# Reviewing a nanobody against a Paenibacillaceae OsmC family protein

A leucine stands out at this site on an OsmC family protein from Paenibacillaceae: a hydrophobic side chain in a loop that also carries a glutamate and an aspartate. The nanobody reviewed here covered that loop and a second acidic loop nearby.

Target sequence: MAIKWLDRRYVVNHPDGSAWGTEASTAWTPIELMEASLGLCVAKSLNLAMAQDGIEADRFDVSVSSAKATSGAPRLANMELKVELPELFDPDYRDKLLQHASRICTIGNTLKKGSEIEYESA

Starting nanobody: QVQLQESGGGLVEAGGSLRLSCLGSGLFDSLNMAGWFRQAPGKEREFVASIFLKVGTTNYADSVKGRFTISRDNAKNTVYLQMSSLKPEDTAVYYCAGVDRALEEVWGQGTQVTVSS

Computed backbone of the complex, before any changes:
């Protein structure tokens, strides 16, 4: 799944070329929606972190992929985010930026720590 | 569109000083960051210094800390690298770079700095 910050809005795109909020997006899977949710949260967090450093970005891209566990209960074993950043963002700044975004990302923190889930019938 | 042009390179003796300039044209005021890289023959390009153009924060490679100073002159759309206590290992082509609002890099053509012993 891909998240594009573009002209002061976030656009969420599927690998098939469809975008969130179109009829085609009604067919996206729960895993694809989880990837999109994490990517959007990280993109918003990156935007906030960059703004604190005086970086004004009109556009950037975040991509998210995941891999299922090969054993045990069905779950995602791994999620990977990629952000293309300019070379002038040195390794120390890239680390600072990504750590800041990771600390403030609600979805990322929820996935790392887990949530209580209760199943009830009406 | 932003274009960057370096100047101020040349031959200098060890222990000497040199100031590089990076002149920006076009939408220079839209840049988020500017900085300098260098590349010696047969080596990979390495980071030298950067400046966050809005907040003025600077960063330096360990190899140049205390000897090099990056600065900006808003009136001239120019970024400077003041180099002092130069060593033969500072010999390289120095490239100016900027980061635009799309987080894409803009590069200058490079200027040669040669430090003789």
């Amino acid at each position: 799944m891909a998240i594009k910050w573009l002209d002061r809005r976030y656009v969420v795109n599927h690998p098939d070329g469809s975008a969130w909020g179109t009829e085609a997006s009604t067919a996206w899977t729960p895993i694809e929606l989880m990837e999109a949710s994490l990517g959007l949260c990280v993109a918003k967090s990156l935007n906030l972190a960059m703004a604190q450093d005086g970086i004004e970005a009109d556009r950037f891209d975040v991509s998210v992929s995941s891999a299922k566990a090969t054993s045990g209960a069905p779950r995602l074993a791994n999620m990977e985010l990629k952000v293309e950043l300019p070379e002038l963002f040195d390794p120390d700044y890239r680390d600072k930026l990504l750590q800041h975004a990771s600390r403030i990302c609600t979805i990322g923190n929820t996935l790392k720590k887990g949530s209580e889930i209760e199943y009830e019938s009406a | 569109q932003v274009q960057l042009q370096e100047s101020g390179g040349g031959l200098v003796e060890a222990g000497g000083s040199l100031r590089l300039s990076c002149l920006g044209s076009g939408l220079f005021d839209s840049l988020n960051m500017a900085g300098w890289f260098r590349q010696a023959p047969g080596k990979e390009r390495e980071f030298v210094a950067s400046i966050f153009l809005k907040v003025g924060t600077t960063n330096y490679a360990d190899s140049v800390k205390g000897r090099f100073t990056i600065s900006r002159d808003n009136a001239k759309n120019t970024v400077y690298l003041q180099m002092s206590s130069l060593k033969p290992e500072d010999t390289a082509v120095y490239y100016c770079a900027g980061v635009d609002r799309a987080l894409e890099e803009v590069w200058g053509q490079g200027t040669q700095v040669t430090v003789s012993s």

Structures and outcomes were computed rather than measured, with each effect read from a comparison of predicted interfaces. Numbering runs sequentially along each chain, without an antibody scheme.

Initially, nanobody M33, F37, A97 and V99 surrounded the leucine, target L88. Framework R45 formed a salt bridge with target E87, while CDR3 reached target E56 and D58 through R101, and target M50, A57 and F60 through L103. Each mutant of the nanobody was compared with the reference, meaning the leading design at the time, beginning with the starting sequence.

## 1. V55T and N59T

These CDR2 mutations left the modelled interface essentially unchanged. V55 had rested against target D53 and N59 had hydrogen-bonded to target D90, whereas the threonines only grazed those partners. Neither contact appeared essential, and the reference stayed.

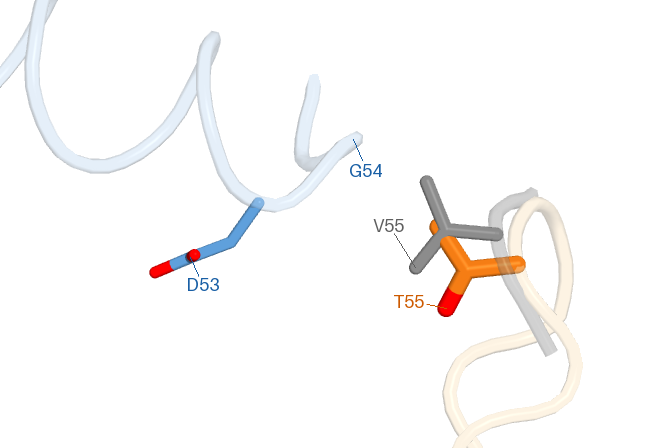
V55T beside target D53 and G54, with the old side chain gray, the new one orange and target residues blue. In every panel, a dashed line is a polar contact in that particular model; the description keeps to bonds found in a majority of the models.

## 2. F52Y and E105F

With F52Y in CDR2 and E105F in CDR3, the modelled interface deteriorated. Y52 traded contact with target D53 for target F89 and gained hydrogen bonds to target D90. F105 lay against target P86, E87 and L88 but lacked the glutamate's hydrogen bonds to that loop's backbone. Nanobody R45 also lost its salt bridge to target E87. These polar losses may have outweighed the gains, though neither mutation was isolated.

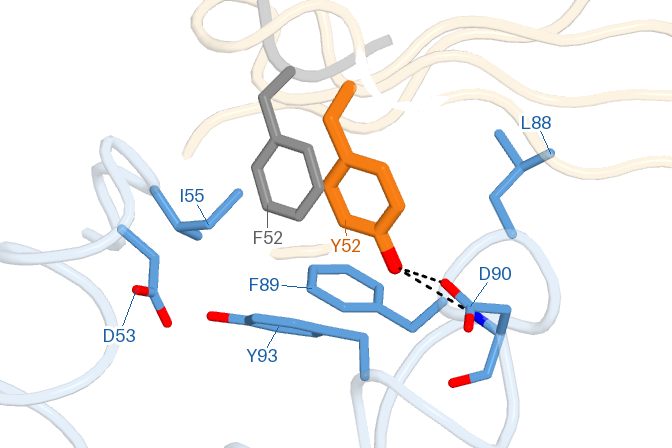
F52Y among target D53, I55, F89, D90 and Y93.

## 3. F52Y and V99L

The modelled interface also deteriorated when F52Y was paired with V99L in CDR3. This time Y52 lost target Y93 and made no hydrogen bond to target D90. L99 touched target P86 and F89, where valine had touched target P86 and L88, and nanobody N59 lost its hydrogen bond. Either larger side chain could have disturbed the fit, and both were dropped.

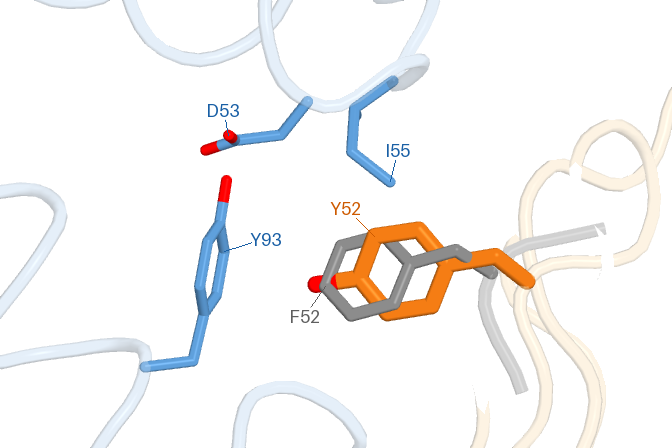
F52Y with target D53, I55 and Y93.

## 4. M33A and S50P

Combining M33A in CDR1 with S50P in CDR2 improved the modelled interface. M33 had contacted target L88 and F89, while alanine only brushed the leucine. Proline settled against target L88, which serine had scarcely reached. Nanobody F52 shifted from target D53 to F89, and nanobody N59 gained a hydrogen bond to target D92. The pair may have formed a better-shaped nonpolar seat for the leucine, and both mutations entered the reference.

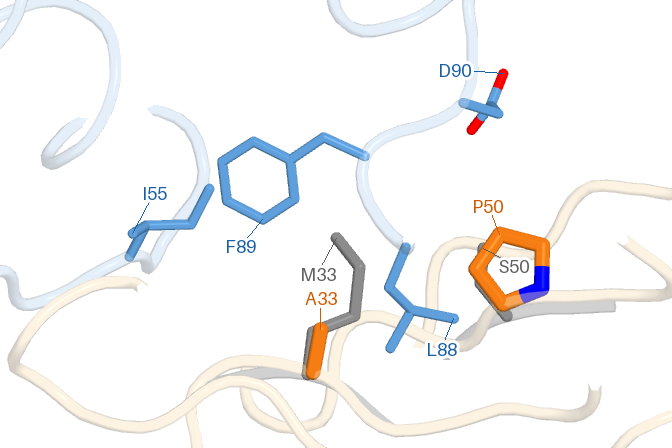
M33A and S50P around target L88, F89 and D90.

## 5. A33T and L103I

A33T in CDR1 and L103I in CDR3 together caused the modelled interface to deteriorate. Threonine restored closer contact with target L88. Isoleucine kept target A57 but exchanged target M50 and F60 for P86 and F89. Branching nearer the backbone may have shortened its reach, although the threonine could equally have been responsible.

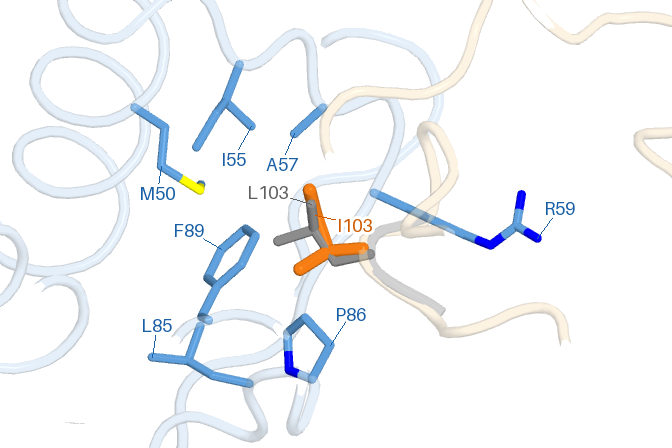
L103I near target M50, A57, P86 and F89.

## 6. G35Y and G98L

The modelled interface deteriorated sharply with G35Y in CDR1 and G98L in CDR3. Both glycines had lain just within reach of target L88, and the mutant could not be placed reliably on the target. Bulky side chains probably filled space that the leucine needed, or disturbed the nanobody's own structure.

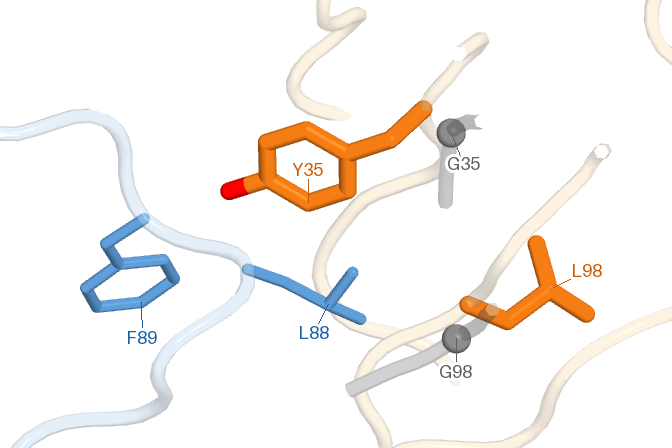
G35Y and G98L next to target L88 and F89.

## 7. R101Q

R101Q in CDR3 made little difference to the modelled interface and was not kept. Arginine's salt bridges to target E56 and D58 gave way to a hydrogen bond with target E56. Glutamine preserved both the packing and the backbone-to-backbone hydrogen bond with target D58, suggesting that these mattered more than the positive charge.

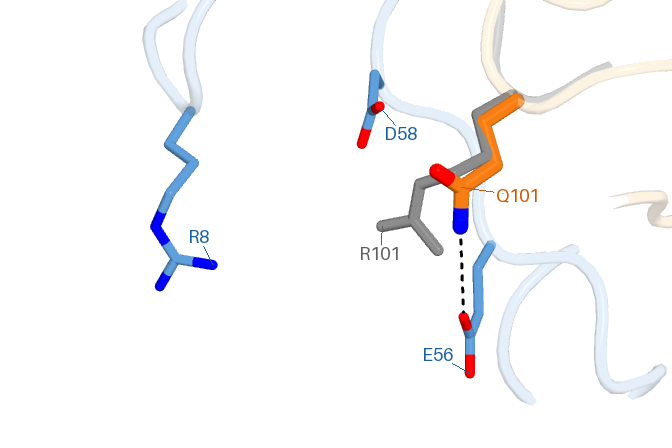
R101Q with target E56 and D58.

## 8. E105N

The modelled interface held steady with E105N in CDR3, so the reference stayed. Glutamate had hydrogen-bonded to the backbone of target E87 and L88, at the price of sitting near the like charge of target E87. Asparagine removed that repulsion but only skimmed the loop, and the two effects may have cancelled.

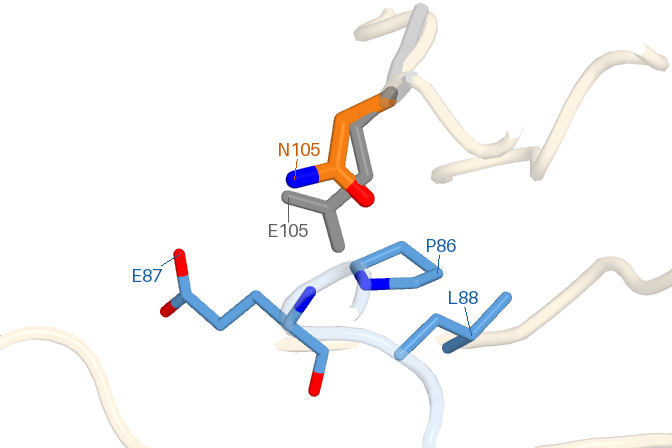
E105N alongside target P86, E87 and L88.

## 9. V99F and A102D

A large deterioration of the modelled interface followed these CDR3 mutations. F99 kept valine's partners and added target I55, but nanobody P50 lost target L88 and nanobody L103 lost target F60. D102 stayed against target R59 while bringing a negative charge close to target D58. Crowding by the ring and repulsion from the aspartate were both plausible causes.

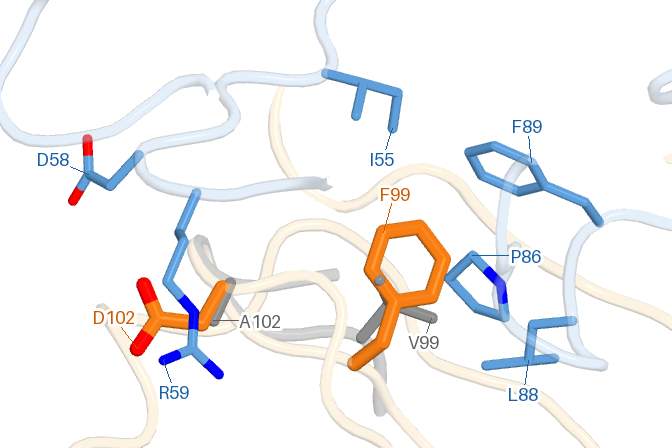
V99F and A102D with target I55, D58, R59, L88 and F89.

## 10. K54R and E105Y

K54R in CDR2 with E105Y in CDR3 left the modelled interface about level. Arginine kept lysine's salt bridge to target E56, leaned against that residue and hydrogen-bonded to the backbone of target G54. Y105 retained the backbone hydrogen bonds to target E87 and L88 without the like charge. However, nanobody L103 lost target M50 and F60, which may have offset any gain. The mutant was set aside.

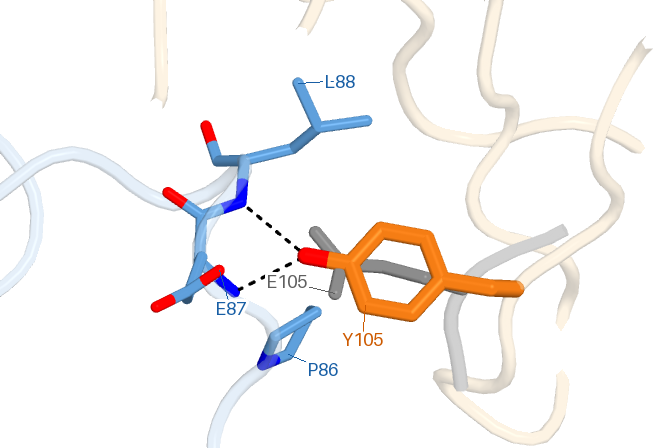
E105Y against target P86, E87 and L88.

## 11. N32W and V55S

No appreciable change in the modelled interface came from N32W in CDR1 and V55S in CDR2. Tryptophan still lay against target I55 and E56 but lost asparagine's backbone hydrogen bond, while serine made no lasting contact. Nanobody K54 and R101 lost their salt bridges to target E56, and nanobody E104 gained one to target R59. This edge seemed tolerant of rearrangement, but neither mutation was kept.

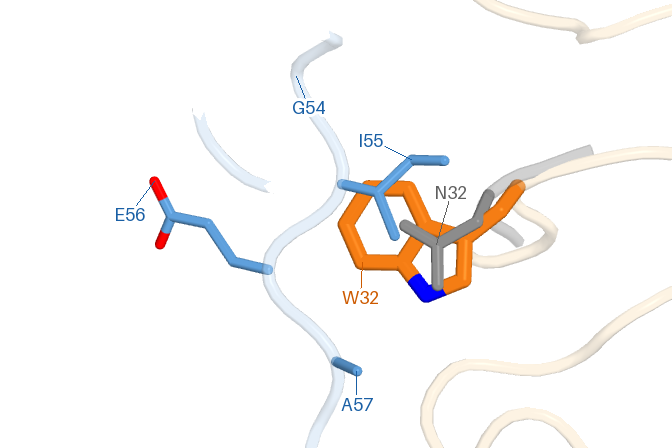
N32W beside target G54, I55, E56 and A57.

## 12. F52Q

F52Q in CDR2 left the modelled interface much as it was. Phenylalanine had nestled against target I55, F89 and Y93, whereas glutamine only brushed target D53 and Y93. The contacts did not explain why losing the ring cost so little. The reference kept F52.

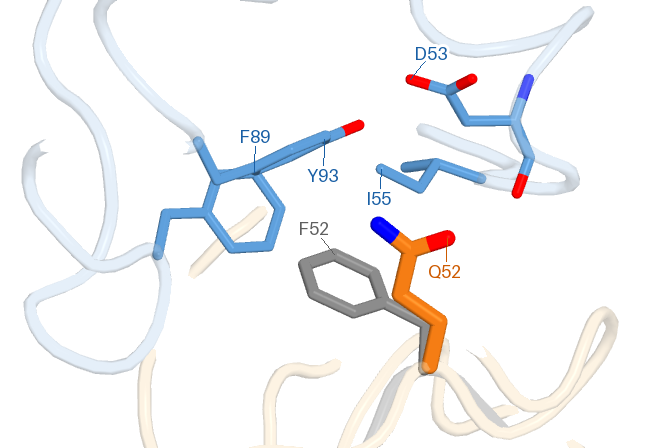
F52Q near target D53, I55, F89 and Y93.

## 13. A102E

The modelled interface hardly responded to A102E in CDR3, and alanine stayed. Glutamate preserved the contact with target R59 and added a salt bridge to it. Ion pairs near solvent often yield little because both partners must shed water, which may have applied here.

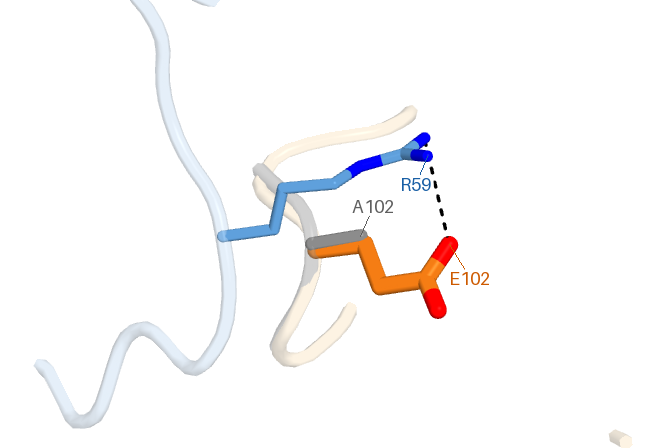
A102E next to target R59.

## 14. V99D

With V99D alone in CDR3, the modelled interface deteriorated severely. Valine had sat against target P86, L88 and F89, and the mutant had no dependable predicted placement. Burying a carboxylate among these nonpolar side chains was probably too costly.

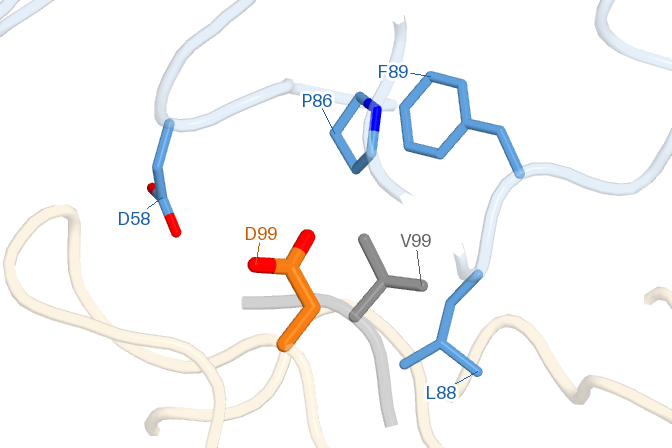
V99D with target D58, P86, L88 and F89.

## 15. K54R and V55T

Together these CDR2 mutations improved the modelled interface, and both joined the reference. R54 again kept the salt bridge to target E56, rested against it and added a hydrogen bond to the backbone of target G54. T55, like valine, only grazed target D53 and G54. Arginine's ability to bond in several directions offered a plausible explanation, but each mutation had earlier appeared in a neutral pair, so the credit could not be divided.

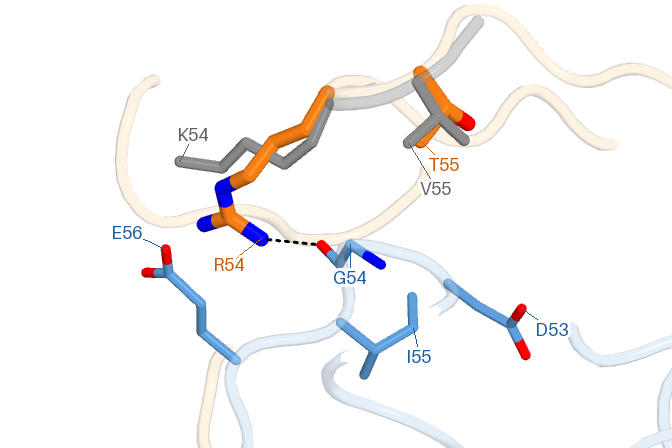
K54R and V55T along target D53, G54, I55 and E56.

## 16. R54T and L103V

R54T in CDR2 with L103V in CDR3 made the modelled interface deteriorate drastically, leaving no trustworthy placement. R54 had engaged target G54 and E56, and L103 had touched target M50, A57, F60 and P86. The shorter replacements probably could not span those distances, though their separate effects remained unknown.

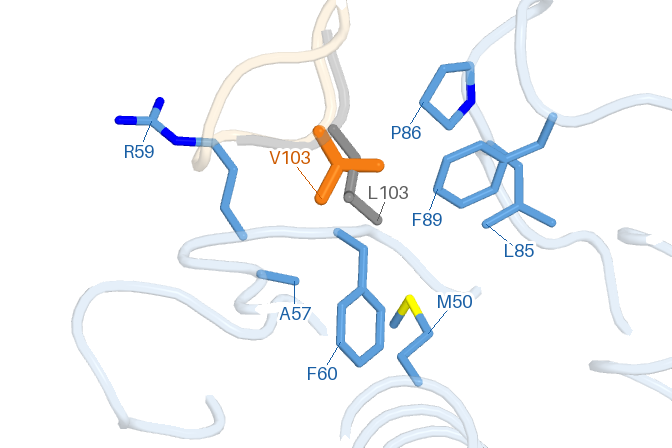
L103V with target M50, A57, F60 and P86.

## 17. G98D and V99P

The modelled interface deteriorated steeply with these adjacent CDR3 mutations, and the nanobody's position on the target became uncertain. G98 had bordered target L88, while V99 had touched target P86, L88 and F89. Aspartate introduced charge beside this hydrophobic patch and proline restricted the backbone, and either could have spoiled the fit.

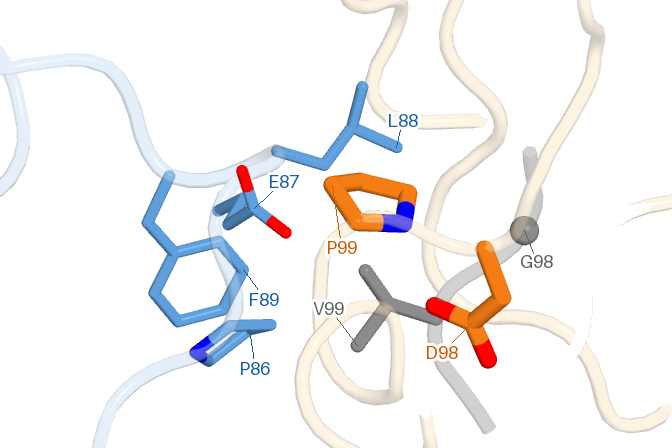
G98D and V99P near target P86, L88 and F89, with the mutant overlaid on the reference's pose.

## 18. E105D

Shortening the CDR3 acid with E105D improved the modelled interface, and the mutation was carried forward. Aspartate stayed against target P86 and E87 and kept the hydrogen bond to the backbone of target E87, but lost the one to target L88. The like charge remained close by. The gain belonged to this mutation alone, yet the contacts did not account for it.

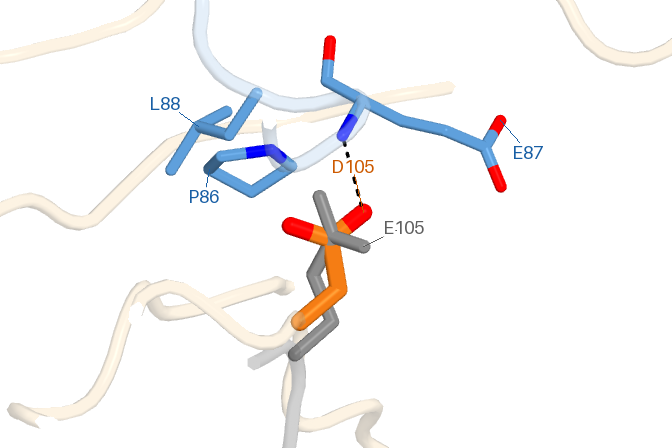
E105D beside target P86, E87 and L88.

## 19. T55H

T55H in CDR2 had no clear effect on the modelled interface and was not adopted. Histidine lay against target D53 and G54, which threonine had only skimmed, and hydrogen-bonded to the backbone of target D53. Added contact at this apparently peripheral position seemed to count for little.

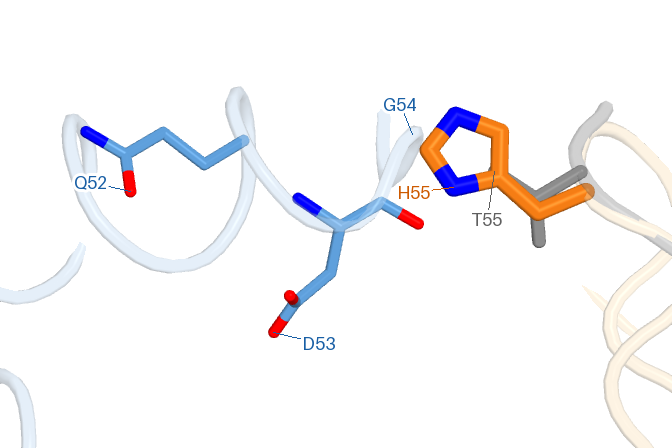
T55H near target Q52, D53 and G54.

## The final design

The best design was the reference established by mutant 18, carrying M33A, S50P, K54R, V55T and E105D. Its modelled interface was confidently predicted and greatly improved over the start.

Final nanobody: QVQLQESGGGLVEAGGSLRLSCLGSGLFDSLNAAGWFRQAPGKEREFVAPIFLRTGTTNYADSVKGRFTISRDNAKNTVYLQMSSLKPEDTAVYYCAGVDRALEDVWGQGTQVTVSS

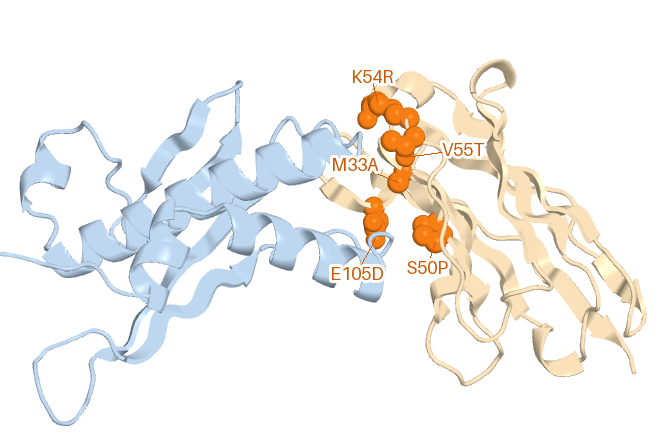
The final complex, with the target pale blue, the nanobody pale orange and side chains that differ from the start as orange spheres.

## What this target wants from a binder

The predictions favored a close, nonpolar fit around target P86, L88 and F89. Nanobody F37, P50 and V99 provided it, with small residues at 33, 35 and 98. V99D gave the clearest warning against charge there. Larger residues at 35, 98 or 99, and the G98D and V99P pair, also fared poorly, although always in double mutants.

On the target's other loop, the predictions favored a long basic side chain at nanobody 54 to reach target G54 and E56, with R54 adopted alongside T55. Leucine at 103 reached target M50, A57 and F60, and both mutants with isoleucine or valine there deteriorated. Position 101 kept its backbone hydrogen bond to target D58 and did not need a charge.

Near target E87, aspartate was the preferred residue at nanobody 105, and framework R45 supplied a salt bridge that was never tested by mutating it. Nanobody 32, 55 and 59 appeared tolerant, as did 52 toward glutamine, though both mutants containing Y52 deteriorated. Extra polar contacts from E102 or H55 brought no predicted benefit, so the predictions favored protecting the fit around target L88 over adding bonds at the rim.